Biochemist: The target is the phosphocarrier protein HPr from Bacillales: MDLIGGIFVISKKVTVQLKTGLHARPAALFVQEANKFSSDIFVEKEDKKVNAKSIMGIMSLAINSGSEITIIADGSDEEQAVENLATLLSKES

The starting nanobody is: QVQLVESGGGLVQAGGSLRLSCAASGFTLSNSVVHWYRQAPGKEREWVAAIISAEDLTHYADSVKGRFTISRDNAKNTVYLQMNSLKPEDTAVYYCNVVKVLNPTSIDEYWGQGTQVTVSA

This is the structural model for those sequences.
Amino acid sequence: MDLIGGIFVISKKVTVQLKTGLHARPAALFVQEANKFSSDIFVEKEDKKVNAKSIMGIMSLAINSGSEITIIADGSDEEQAVENLATLLSKES
Amino acid sequence: QVQLVESGGGLVQAGGSLRLSCAASGFTLSNSVVHWYRQAPGKEREWVAAIISAEDLTHYADSVKGRFTISRDNAKNTVYLQMNSLKPEDTAVYYCNVVKVLNPTSIDEYWGQGTQVTVSA
Repeated sequence: MDLIGGIFVISKKVTVQLKTGLHARPAALFVQEANKFSSDIFVEKEDKKVNAKSIMGIMSLAINSGSEITIIADGSDEEQAVENLATLLSKES
Repeated sequence: QVQLVESGGGLVQAGGSLRLSCAASGFTLSNSVVHWYRQAPGKEREWVAAIISAEDLTHYADSVKGRFTISRDNAKNTVYLQMNSLKPEDTAVYYCNVVKVLNPTSIDEYWGQGTQVTVSA
């Protein structure tokens, strides 16, 4: 549980293990998973934060294998959202 | 009918240049992300570069930064990869990949057949 801007949200720093990164199909699958949750979800890479429920948003970060990103979730299902999304990024595919 | 056709490959000496083209037909490249990938014999496919949207947001793999430039010409519905200062390790089949965003959660993905680039020492 992290405090961001005085609001309790959950975040997790992840190193992307996917061999292809989050381009094309892996990005679509990540966004589809994010959309299963009611939480507001964001991905931050360097100083840029995008809506994790938008494919174009995710692809605009150009996330490659080995990139470090932060998943941020705020909502009733925030813990499960972060866990499921981090798991997707830990697969070697 | 949707097609992506890569061209511009060939044999070149180290230090030389080539320009690859990826021409799309059956759909427009606007509102899509175009990637170049490459695959050397016996190796896994490797991402090379991407160009996103009309604002020409571009990204490159570290191995090609400063040597390769991706660009687009929407009037010709074509994306280019200008490859300068070529090295033997750039030898590969180069593939054009287009990701067309249909809605916030779905895409169509298209691949070309590839064009061979061979860089001799």

Structural biologist: Every structure and binding outcome here comes from computation, and none is a measurement.

Biochemist: Numbering sequentially along each chain, what does P104Q do in the nanobody's CDR3?

Structural biologist: P104 makes a backbone-to-backbone hydrogen bond with the target's I55. The change is a predicted gain, and this mutant becomes the parent sequence. Q104 keeps that bond and adds one to the backbone of the target's K53, although the binder's V33 loses touch with the target's M56. Glutamine probably helps by offering hydrogen-bond donors that proline lacks.

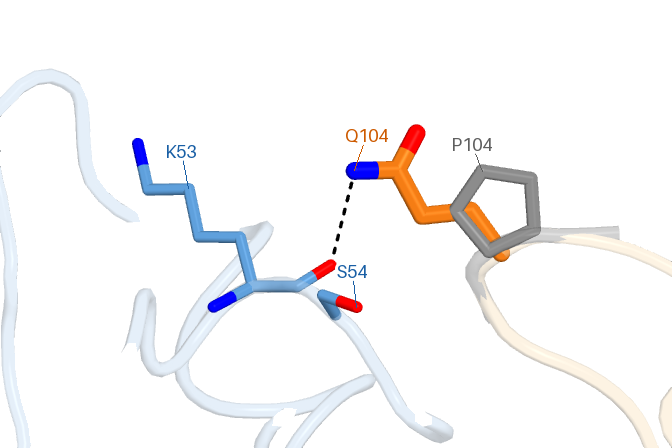
P104Q beside the target's K53 and S54, with the old side chain in gray, the new one in orange and target residues in blue. Here and below, any dashes link polar atoms that lie close in one sampled model; the discussion ignores those that don't recur across predictions.

Biochemist: What about V33L+S106P?

Structural biologist: V33, in CDR1, rests against the target's M59, while S106, in CDR3, grazes its I55. The mutant scores far below the parent sequence. No reliable binding position emerges, so there are no new contacts to inspect. Leucine may crowd the methionine, or proline may distort CDR3.

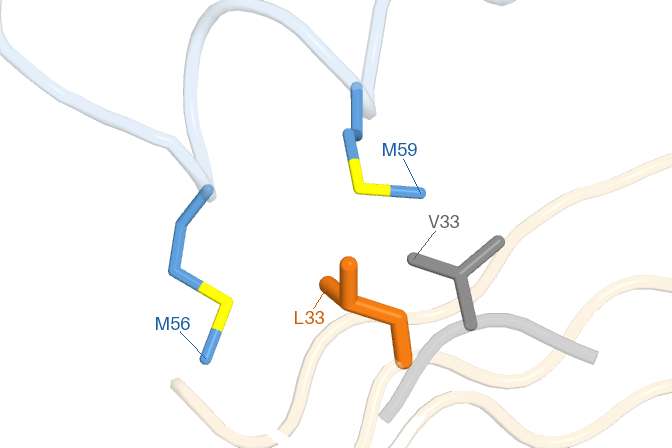
V33L with the target's M56 and M59.

Biochemist: And H59W+Q104L+S106V?

Structural biologist: H59, in CDR2, hydrogen-bonds to the backbone of the target's S60 and lies against its A62. Q104 bonds to the target's K53 and I55, and S106 brushes that isoleucine. The calculation strongly disfavors the trio and cannot place the nanobody with confidence. Leucine has no side-chain hydrogen bond to offer, which may contribute, but any of the changes could be responsible.

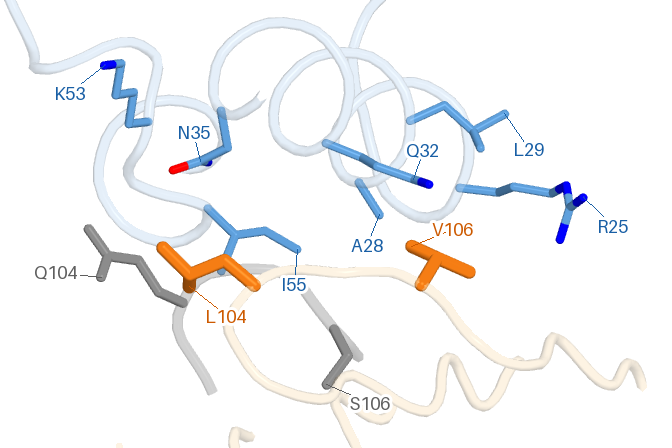
Q104L and S106V among target residues including Q32, N35, K53 and I55.

Biochemist: How does I52V+S53L+E55L fare in CDR2?

Structural biologist: I52 sits against the target's S60, while S53 and E55 have no lasting contact with HPr. This mutant is predicted to bind better and becomes the parent sequence. V52 still meets S60, L55 just reaches it, and L53 makes no stable contact. The binder's T105 also picks up the target's V31. Replacing a charge with leucine may suit the nearby methionine-rich surface, though no change can be credited individually.

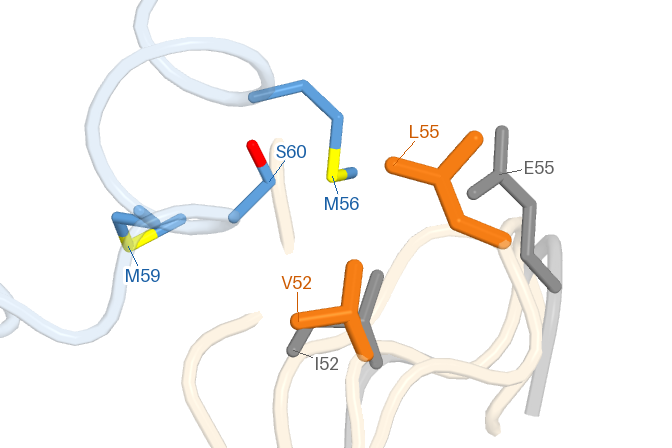
I52V and E55L near the target's M56, M59 and S60.

Biochemist: What happens with L29I in CDR1?

Structural biologist: L29 has no consistent contact with the target. The mutant scores about level with the parent sequence, which stays as it is. I29 also sits away from HPr, so exchanging these similar hydrophobic side chains presumably leaves the interface undisturbed.

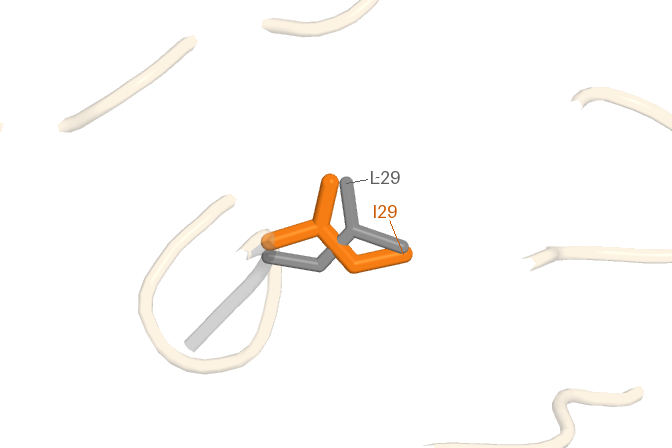
L29I, with no target residue close enough to be drawn.

Biochemist: What does N31F+V52Y+N103I give?

Structural biologist: N31, in CDR1, lightly touches the target's M56, V52 contacts its S60, and N103, in CDR3, skims its I55. The result is a large predicted loss. The modelled complex is too uncertain to interpret, though the aromatic rings may need more room than these positions offer.

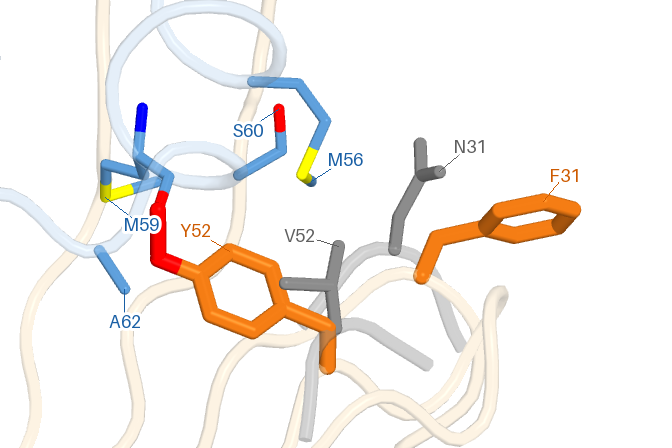
V52Y and N31F with the target's M56, M59, S60 and A62.

Biochemist: And T105V+I107M+E109P, all in CDR3?

Structural biologist: T105 touches the target's V31 and hydrogen-bonds through its backbone to Q32. I107 lies against the target's A24 and I55, and E109 also meets A24. Predicted binding is much worse, with no convincing docked arrangement. Proline restricts the backbone and methionine is more flexible than isoleucine, so the loop may lose its fit.

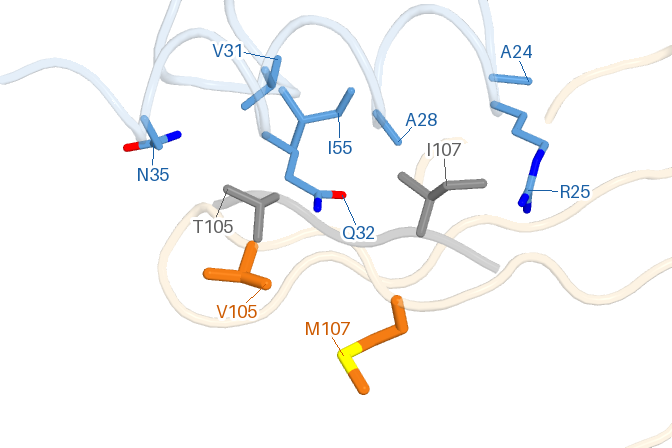
T105V and I107M facing target residues including A24, V31, Q32 and I55.

Biochemist: How about V33I+Q104G?

Structural biologist: V33 contacts the target's M59, and Q104 has its backbone bond to the target's I55. The calculation disfavors this pair. I33 reaches both M56 and M59 on HPr, and the binder's L57 and I107 gain contact with the target's S60 and A28, respectively. However, G104 only brushes I55, and the bond is gone. Glycine may loosen the loop, though the isoleucine could also carry a cost.

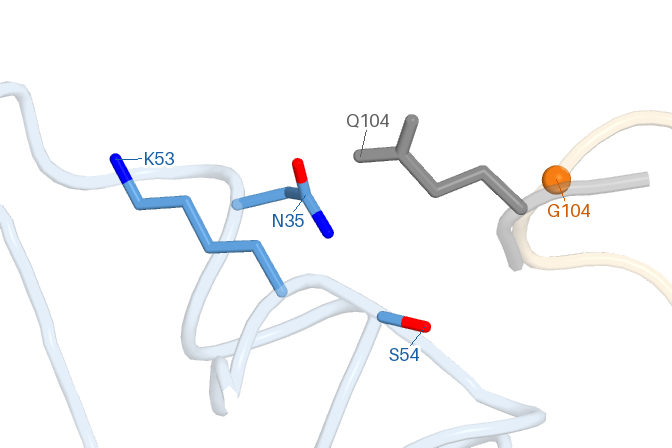
Q104G near the target's N35, K53 and S54.

Biochemist: What comes of V33T+H35R+L57F?

Structural biologist: In CDR1, V33 meets the target's M59 and H35 rests on its H23. L57, in CDR2, grazes the target's S60. This mutant falls far below the parent sequence in the calculation, and its placement is unresolved. Threonine brings a hydroxyl to a hydrophobic contact and arginine puts a long, charged side chain beside the target's histidine, either of which could hurt.

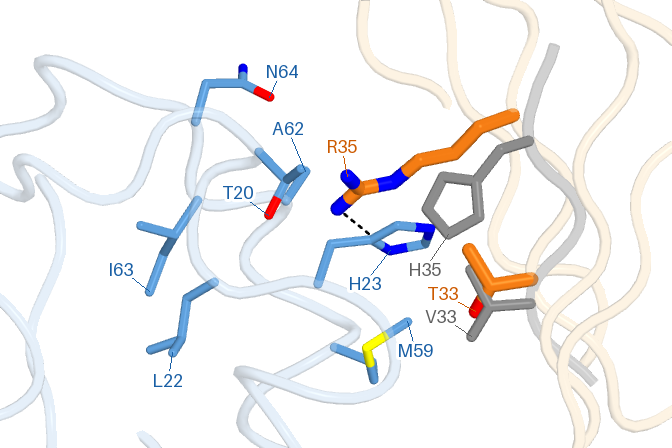
H35R and V33T with target residues including H23, M59 and N64.

Biochemist: What is the result for K100R+V101I in CDR3?

Structural biologist: K100 makes no persistent contact with HPr, whereas V101 nestles against the target's I55 and M56. The calculation favors the pair, which is carried into the parent sequence. I101 keeps those partners, and R100 likewise has no stable contact. The binder's L55 now reaches the target's M56, while H59 loses a contact with the target's L61. Isoleucine's extra carbon plausibly fills the hydrophobic patch better, but an indirect effect of arginine cannot be excluded.

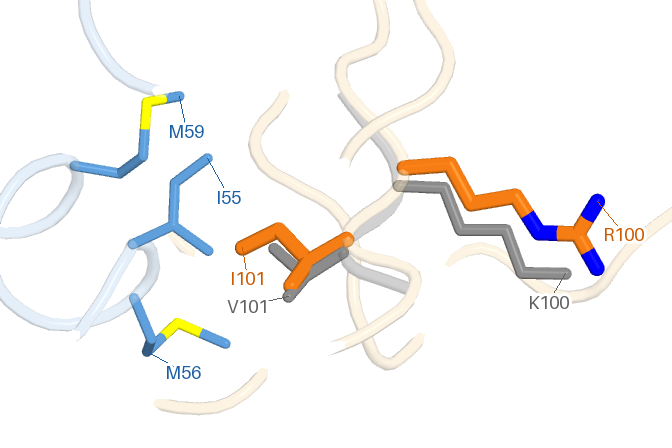
V101I and K100R beside the target's I55, M56 and M59.

Biochemist: And V33Y+V52N+L57I?

Structural biologist: V33 leans on the target's M59. V52 now only skims the target's M56, M59 and S60, and L57 brushes S60. The prediction is a steep loss. Y33 still meets M59, but N52 and I57 have no sustained contact. The binder's E44 and I107 gain the target's K19 and A28, while L55 loses M56, E109 loses A24 and H59 loses its bond to S60. Tyrosine's bulk may be pushing CDR2 off the surface.

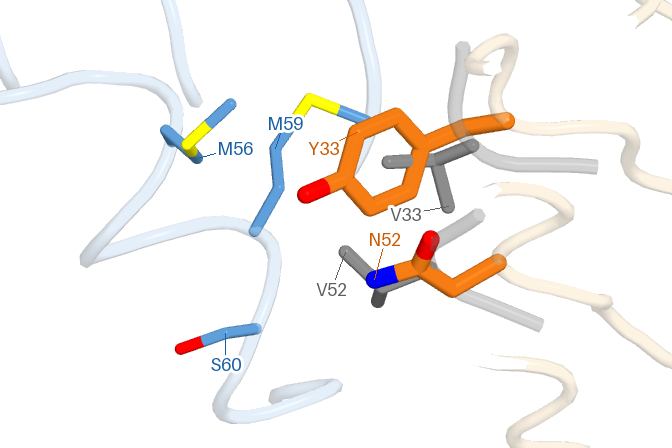
V33Y and V52N with the target's M56, M59 and S60.

Biochemist: What about V33I+V52L?

Structural biologist: V33 touches the target's M59, with V52 lightly against its M56, M59 and S60. The mutant is predicted to bind far worse. I33 retains M59 and L52 settles against S60, but the binder's I101 loses the target's M56. Even modest enlargements may, together, crowd the methionines.

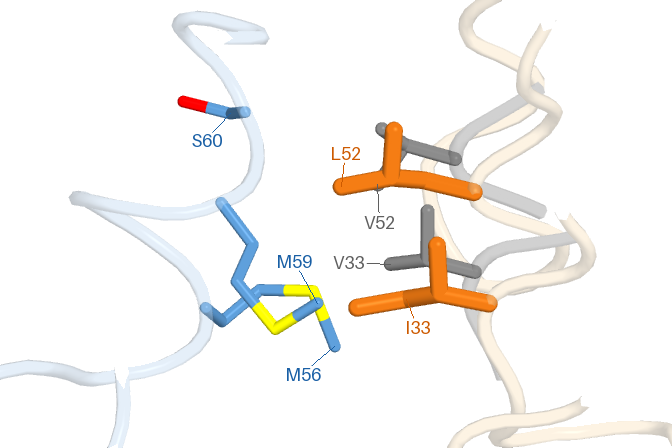
V52L and V33I near the target's M56, M59 and S60.

Biochemist: How does N31Q+H59Y compare?

Structural biologist: N31 grazes the target's M56, while H59 bonds to the backbone of the target's S60 and touches its A62. The pair scores below the parent sequence. Q31 and Y59 reproduce those same interactions, so the contacts do not explain the loss.

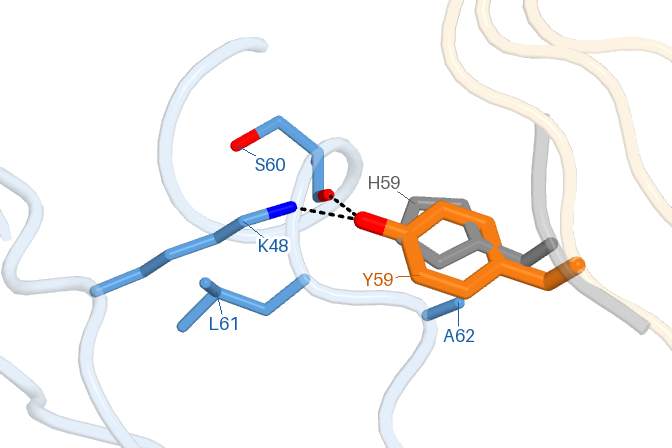
H59Y with the target's K48, S60, L61 and A62.

Biochemist: And H59I+T105Y+I107V?

Structural biologist: H59 engages the target's S60 and A62, T105 has its backbone bond to the target's Q32, and I107 contacts the target's I55. This is a predicted loss. I59 touches S60 and A62 but has no hydrogen bond. Y105 spreads over V31, Q32 and N35 without the backbone bond, and V107 meets A24 instead of I55. The binder's W47 gains A62, yet V99 loses the target's M59, I101 loses I55, and Q104 loses its backbone bond. The added packing apparently cannot make up for a displaced CDR3.

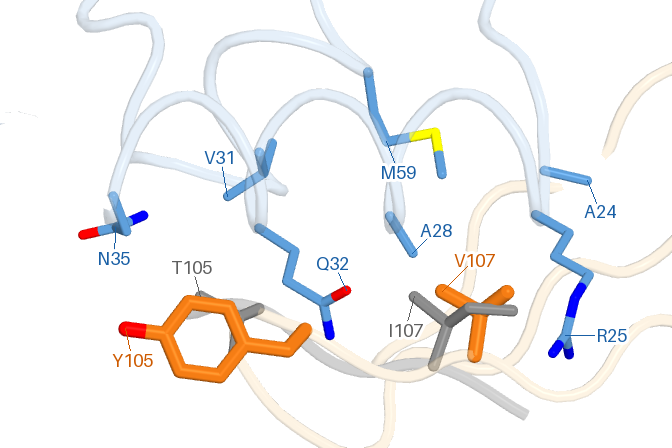
T105Y and I107V facing target residues including A24, V31, Q32 and N35.

Biochemist: What does V33I do alone?

Structural biologist: V33 rests against the target's M59. The single change is disfavored by the calculation. I33 keeps the same partner, so the contacts give no clear cause, but the space may fit valine too closely to welcome another carbon. This change may also account for part of the earlier losses that included it.

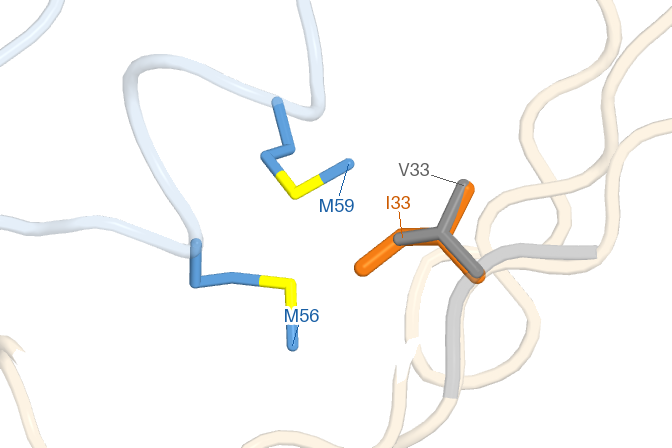
V33I beside the target's M56 and M59.

Biochemist: What happens with L57F+I107F?

Structural biologist: L57 just touches the target's S60, and I107 lies on its I55. The mutant scores well below the parent sequence. F57 sits against S60, F107 spans the target's A28 and I55, and Q104 gains a bond to the K53 backbone and packing with S54. Meanwhile the binder's L55 loses M56, E109 loses A24, and T105 loses its bond to Q32. The rings seem to make their contacts at the expense of their neighbors.

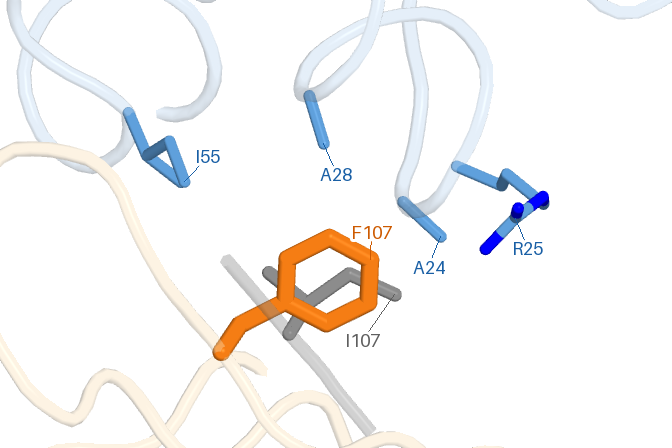
I107F with the target's A24, R25, A28 and I55.

Biochemist: How about V33I+R100K+Q104D?

Structural biologist: V33 meets the target's M59, and R100 has no regular partner on HPr. In the current parent sequence, Q104 hydrogen-bonds to the target's S54 as well as the I55 backbone. The calculation heavily disfavors the combination. I33 touches M56 and M59, K100 stays out of contact, and the binder's L55 loses M56. D104 keeps the backbone bond but not the one to S54, perhaps because aspartate is shorter and has no side-chain donor. The loss exceeds that of V33I alone, so one or both of the other changes probably contribute.

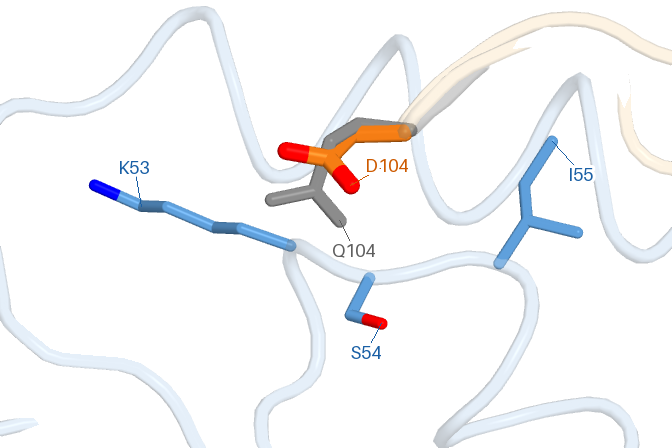
Q104D beside the target's K53, S54 and I55.

Biochemist: And V33P+T105L?

Structural biologist: V33 contacts the target's M59, and the T105 backbone bonds to the target's Q32. A large loss is predicted. P33 still touches M59, while L105 lies against the target's N35 without the Q32 bond. The binder's Y37, E44 and V52 pick up the target's T20, K19 and M56, respectively. But V99 loses M59, and both the Q104 backbone bond and the I107 contact with I55 disappear. The nanobody appears to shift, weakening the modelled grip of CDR3.

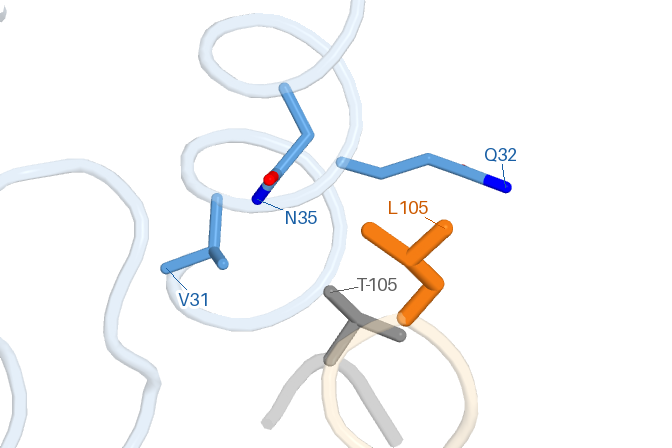
T105L with the target's V31, Q32 and N35.

Biochemist: Which design comes out best overall?

Structural biologist: The one carrying I52V+S53L+E55L+K100R+V101I+P104Q. It is predicted to bind far better than the starting nanobody, and its interface is modelled with confidence. Its sequence is: QVQLVESGGGLVQAGGSLRLSCAASGFTLSNSVVHWYRQAPGKEREWVAAIVLALDLTHYADSVKGRFTISRDNAKNTVYLQMNSLKPEDTAVYYCNVVRILNQTSIDEYWGQGTQVTVSA

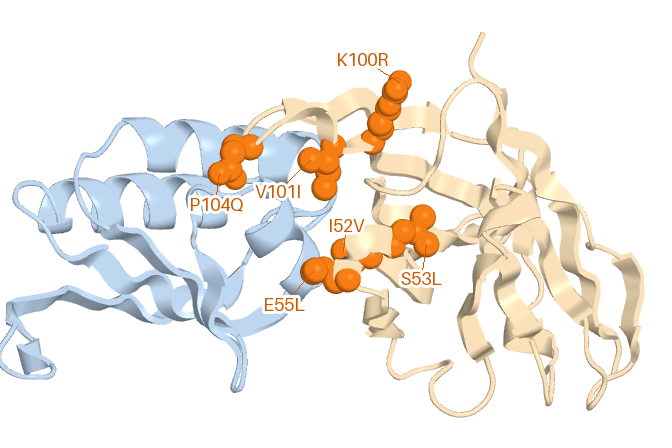
The whole final complex, with the target in pale blue, the binder in pale orange and side chains that differ from the start as orange spheres.

Biochemist: So what does this target want from a binder?

Structural biologist: The predictions favor closely fitted aliphatic side chains over the target's hydrophobic I55, M56 and M59. The binder supplies V33 and V99 against M59, A54 and L55 against M56, I107 against I55, and I101 across I55 and M56. Nearby, the binder's H35 and W47 bring rings to the target's H23, with W47 also meeting N64, while V99 and E109 cover A24.

Hydrogen bonds appear to hold this packing in place. The calculation favors glutamine at binder position 104, bonding to the target's S54 and, through its backbone, to I55. It also favors retaining T105, whose backbone bonds to the target's Q32, and H59, which bonds to the S60 backbone.

The predictions argue for keeping valine at binder position 33, where even isoleucine scores lower. They also argue against aromatic bulk at 52, 57 and 107, and against changes that cost CDR3 its backbone bonds, though that evidence comes from combined changes. New contacts are not favored when they displace the ones around the target's I55 and methionines.